Engineer: The target is a blue (type 1) copper domain-containing protein from Actinomycetes, possibly just one domain of it: MALAAGAGVIMLAACGSTGSAGPAASGGTPAGSMPGMHMPKAAAQPGKAVAANTVAIKNFAFAPAAVTVRVGTTVTWTNTDEEPHTVSATSGPFHSGALINGATYRYTFTKPGQYQYLCTIHPFMHGNVVVTQ

The starting binder is a nanobody, numbered sequentially along the chain: QVQLVESGGGLVQAGGSLRLSCAASGSSFIFNAMGWYRQAPGKQRDFLAVIGSRGNTRYADSVKGRFTISRDNAKNTAYLQMNSLKVEDTAVYYCAAFYFGLYPEEYWGQGTQVTVSS

Analyst: Every structure and binding outcome here is a prediction from a modeled interface, and none is measured.

Engineer: What does G52->N/Y103->T do to the binder?

Analyst: Predicted affinity falls sharply. In the starting design, G52 in CDR2 just grazes the target's F60 and E83, while Y103 in CDR3 has no lasting contact. The variant cannot be placed reliably on the target. Asparagine may need more room than the glycine site allows, but the effects of the two changes cannot be separated. The starting design remains the incumbent.

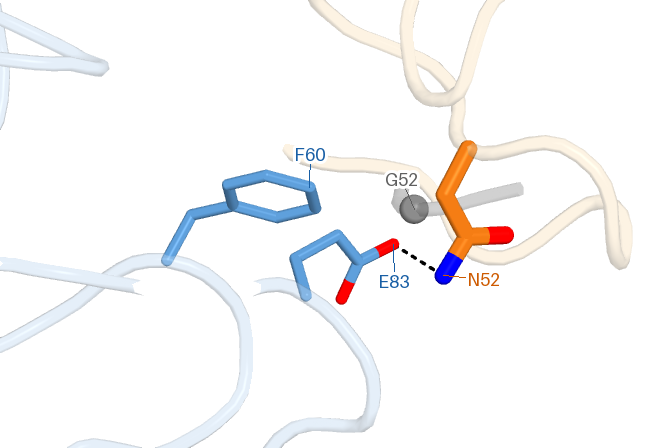
G52->N is shown near target F60 and E83, with the old side chain in gray, the new one in orange and target residues in blue. Throughout, dashed lines are the polar contacts of just the one model drawn; the text goes by what most predictions agree on, which may be fewer bonds.

Engineer: How about R54->H in CDR2?

Analyst: Predicted affinity is about the same. Arginine lies against the target's E82 and forms a salt bridge with it. Histidine keeps the packing in a shifted pose but loses the bridge, which suggests that the charge pair is dispensable. The incumbent stays.

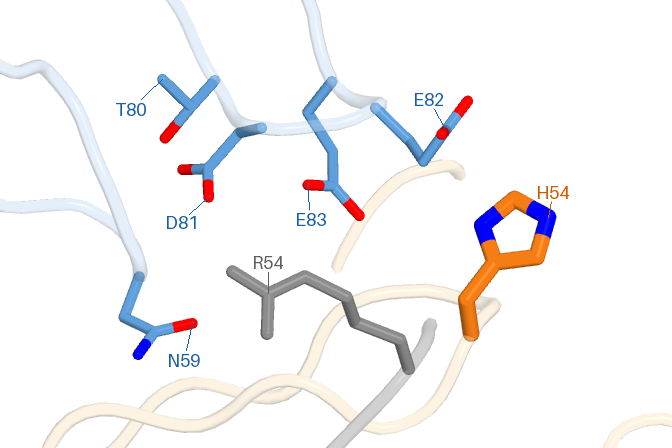
R54->H is shown with target D81, E82 and E83.

Engineer: And with a CDR3 change alongside it, R54->H/F98->Y?

Analyst: Computed binding goes up. H54 again rests on the target's E82. Where F98 touches only the target's H122, Y98 extends to P123 and F124 as the pose adjusts. Since R54->H alone is neutral, the gain probably comes from the tyrosine, which keeps an aromatic ring and covers more of this ring-rich patch. Both changes enter the new incumbent.

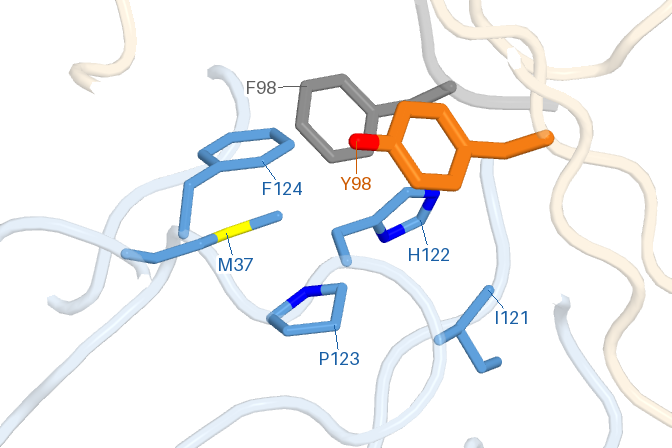
F98->Y is shown beside target H122, P123 and F124.

Engineer: What happens with N56->P/Y103->F?

Analyst: The pair is computed to be strongly unfavorable. N56 in CDR2 hydrogen-bonds to the target's E83, whereas proline, in an altered pose, only skims the target's N59, F60 and E83. Neither aromatic at binder position 103 makes steady contact. Losing the hydrogen bond and constraining the backbone could explain the drop, though the proline is not tested alone. Neither change is kept.

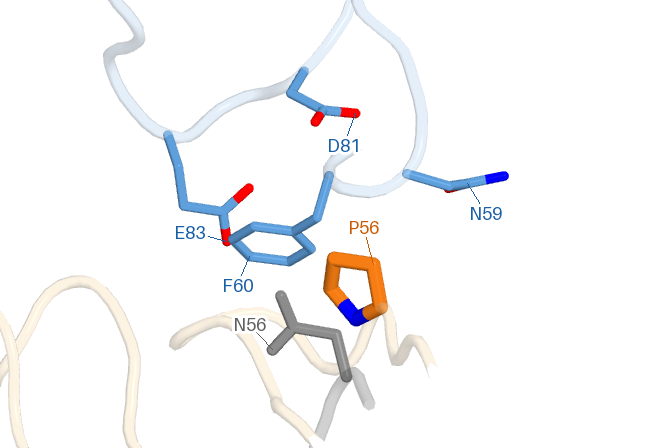
N56->P is shown among target N59, F60, D81 and E83.

Engineer: Does F100->Y in CDR3 make a difference?

Analyst: Computed binding is essentially unchanged. F100 sits against the target's P84, A98 and I121. With tyrosine, the pose moves and the ring keeps P84 and A98 but leaves I121. This nonpolar patch seems to tolerate the hydroxyl without rewarding it, and the incumbent retains F100.

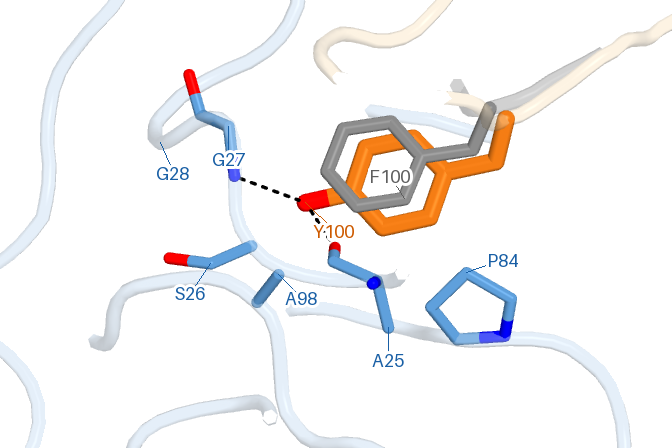
F100->Y is shown near target P84 and A98, with the old binder overlaid on the new pose.

Engineer: What about R58->W/E106->V?

Analyst: Predicted affinity is far lower. R58 in CDR2 hydrogen-bonds to the backbone of the target's F60 and lies along F60 and A61, while E106 in CDR3 only brushes the target's P123. No dependable pose emerges for the variant. A bulky tryptophan may be unable to reproduce arginine's flexible reach to that backbone, but valine could also contribute. The incumbent stands.

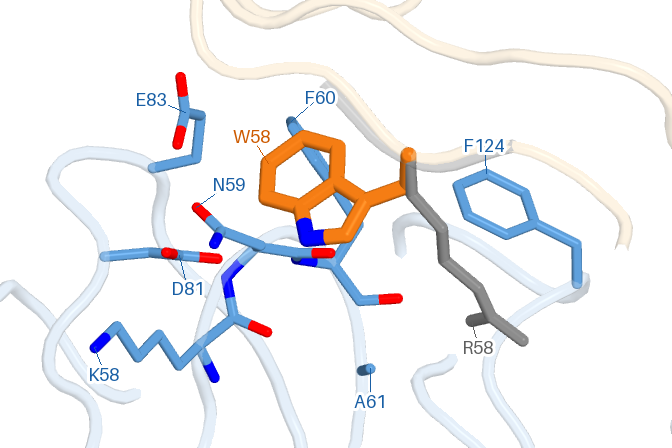
R58->W is shown near target F60 and A61, with the variant overlaid on the earlier design's pose.

Engineer: How does G52->K/Y98->K fare?

Analyst: Computed binding goes down steeply. In the incumbent, G52 lies close to the target's F60 and E83, and Y98 covers the target's H122, P123 and F124. The variant has no convincing placement, so its contacts are unknown. Crowding at the glycine site and loss of the aromatic ring are both plausible causes. Both lysines are dropped.

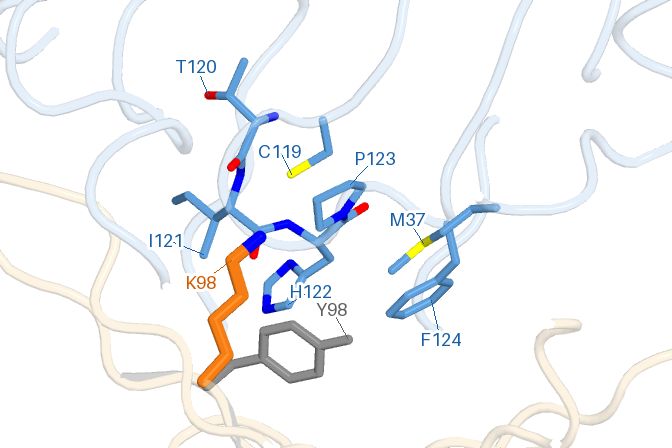
Y98->K is shown with target H122, P123 and F124, the variant superimposed on the earlier design's pose.

Engineer: What does E106->I do?

Analyst: Predicted affinity rises. Glutamate hardly reaches the target's P123, while isoleucine settles against it in a shifted pose. A branched hydrocarbon probably suits the nonpolar proline ring better than a carboxylate does. This also hints that tryptophan is the larger problem in R58->W/E106->V, although valine need not behave like isoleucine. This variant becomes the incumbent.

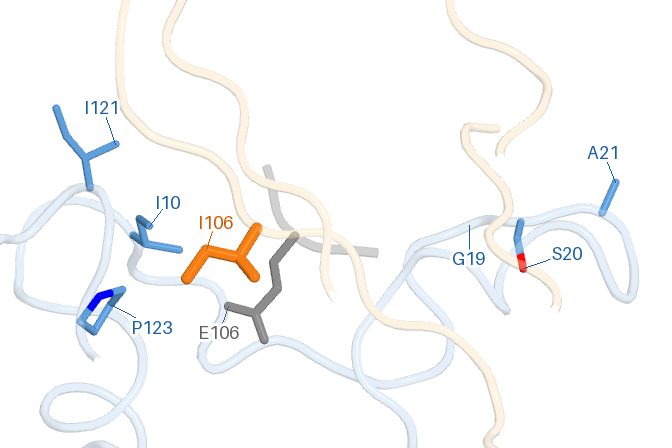
E106->I is shown near target I121 and P123.

Engineer: And S53->P/F100->V?

Analyst: Predicted affinity holds about level. S53 in CDR2 has a backbone hydrogen bond to the target's E83, which proline replaces with packing. V100 keeps the target's I121 but gives up P84 and A98. As the pose shifts, the binder's H54 gains a hydrogen bond to target E82, and the binder's N56 gains one to target D81 along with packing against F60. These gains may offset the losses. The incumbent is unchanged.

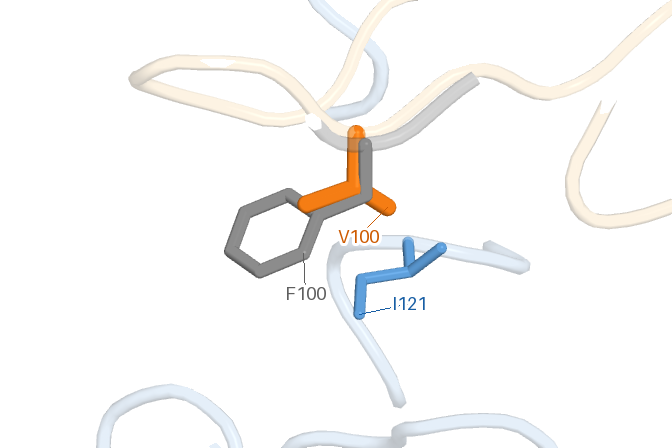
F100->V is shown beside target I121, with the old binder superimposed on the new pose.

Engineer: What is the result of P104->M in CDR3?

Analyst: It is computed to be very unfavorable. Proline fits against the target's T120 and I121, and methionine retains only I121. The pose moves, and N32 in CDR1 loses its hydrogen bond to the target's H122. The compact proline ring may hold the loop in a shape that supports nearby contacts, so that hydrophobicity alone is no substitute. P104 stays.

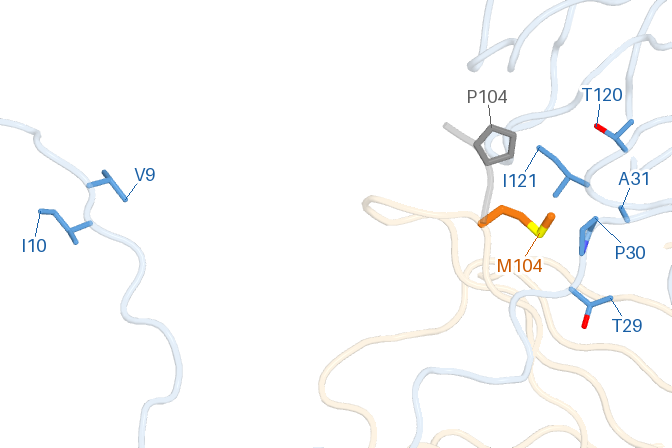
P104->M is shown with target T120 and I121.

Engineer: How does N32->Q/Y107->K compare?

Analyst: There is little difference in computed binding. The longer glutamine trades the hydrogen bond to the target's H122 for contact with the target's P84. In CDR3, Y107 leans on the target's G27, while lysine finds no regular partner. The pose shifts, and the backbone hydrogen bond from binder S53 to target E83 also disappears. The contacts do not explain why these losses cost so little. Neither change is carried forward.

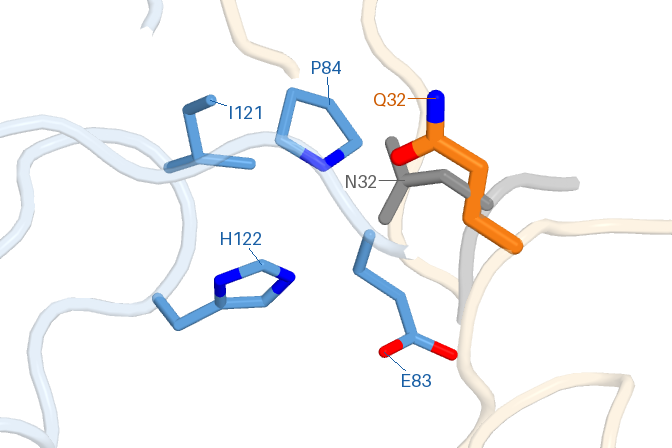
N32->Q is shown near target P84 and H122.

Engineer: What about F100->T/P104->V?

Analyst: Predicted affinity is lower. Threonine keeps the target's P84 but loses A98 and I121, and valine touches the target's I121 without T120. In the altered pose, binder N32 loses its hydrogen bond to target H122, binder Q44 leaves target H38, and binder Y98 leaves target F124. This fits a shaping role for P104, although the smaller, more polar residue at 100 may share responsibility. The incumbent remains.

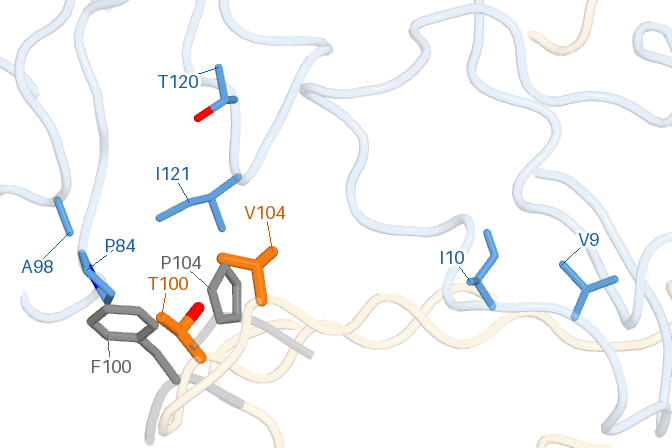
F100->T/P104->V is shown with target P84, A98, T120 and I121.

Engineer: What happens with S53->E?

Analyst: Predicted affinity falls a long way. S53 makes its backbone hydrogen bond to the target's E83, but with glutamate the binder has no well-defined pose. The earlier variant containing P53 gives up that bond at no net cost, so the likelier cause is a negative charge placed beside the target's acidic D81, E82 and E83. Serine is retained.

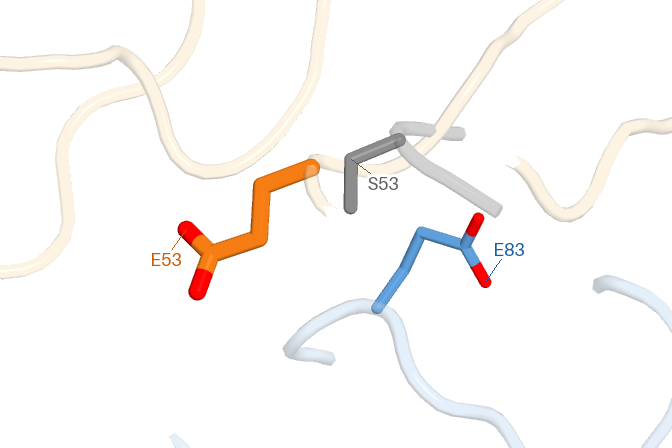
S53->E is shown next to target E83.

Engineer: How does F100->Y/L102->G turn out?

Analyst: The combination is computed to be favorable. The pose shifts, yet Y100 meets the target's P84, A98 and I121 just as phenylalanine does, and neither leucine nor glycine at CDR3 position 102 holds a contact. The contacts therefore leave the gain unexplained. Glycine may let the loop settle differently, but F100->Y is neutral alone only in a design that still has E106, so neither change can take sole credit. Both join the incumbent.

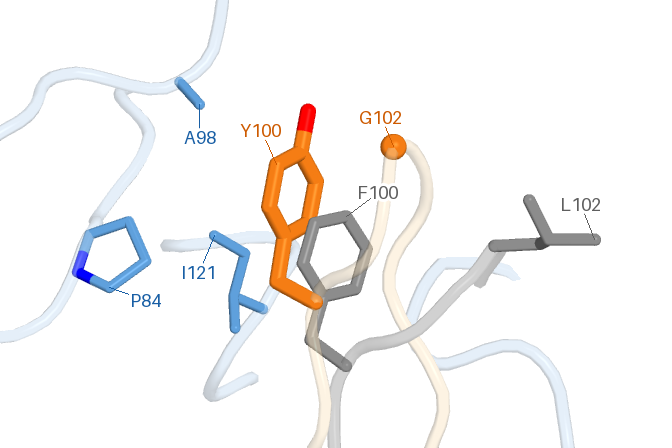
F100->Y/L102->G is shown with target P84, A98 and I121.

Engineer: And N32->Y/G52->A?

Analyst: Computed binding goes down by a wide margin. Tyrosine loses N32's hydrogen bond to the target's H122 and gains no stable contact. Alanine presses on the target's F60, which glycine only grazes. In the shifted pose, binder N56 loses its hydrogen bond to target E83, and binder Y100 leaves target A98 and I121 while picking up E83. Framework Y37 gains contact with target M37. Even a methyl group at 52 may displace the binder, though the large tyrosine could also do so. The variant is set aside.

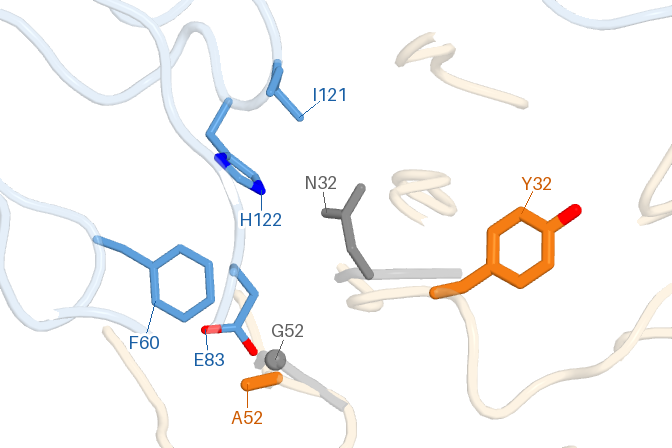
N32->Y/G52->A is shown with target F60, E83, I121 and H122.

Engineer: Which design is best overall?

Analyst: It is the incumbent carrying R54->H/F98->Y/F100->Y/L102->G/E106->I. Its predicted affinity is far higher than the starting design's, and its interface is modeled with confidence.

Its sequence is: QVQLVESGGGLVQAGGSLRLSCAASGSSFIFNAMGWYRQAPGKQRDFLAVIGSHGNTRYADSVKGRFTISRDNAKNTAYLQMNSLKVEDTAVYYCAAYYYGGYPEIYWGQGTQVTVSS

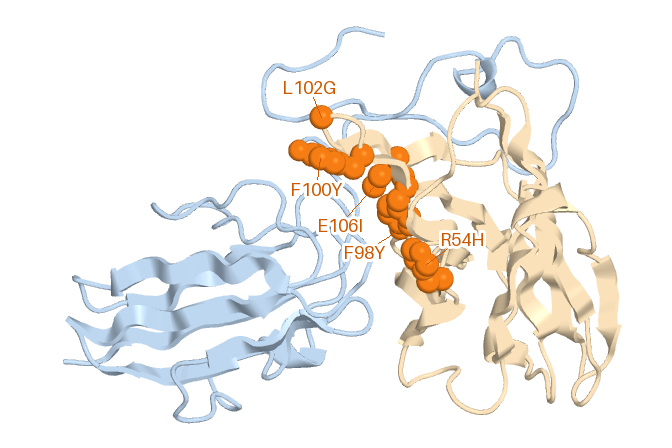
The whole final complex is shown with the target in pale blue, the binder in pale orange and the side chains that differ from the start as orange spheres.

Engineer: What does this target want from a binder?

Analyst: The predictions favor aromatic and nonpolar CDR3 side chains over the target's T120 to F124 stretch. That means tyrosine at 98 against target H122 and F124, proline at 104 against target T120 and I121, and isoleucine at 106 against target P123, A31 and M34, with a backbone hydrogen bond to T29. Binder position 100 is more tolerant, though an aromatic ring there can span target P84, A98 and I121, and tyrosine does well together with G102.

Around the target's F60, they favor keeping the binder's R58 and a glycine at 52, while A33 and V50 supply nonpolar packing. Beside the target's E82 and E83, polar binder residues such as S53, H54 and N56 serve without a salt bridge. Framework Q44, R45, F47 and W108 meet the target between M34 and P40, but like A33 and V50 they are untested.

The predictions argue against glutamate at binder position 53 and against replacing P104. They also caution against larger residues at 52, proline at 56, tryptophan at 58 and lysine at 98, although that evidence comes only from paired changes.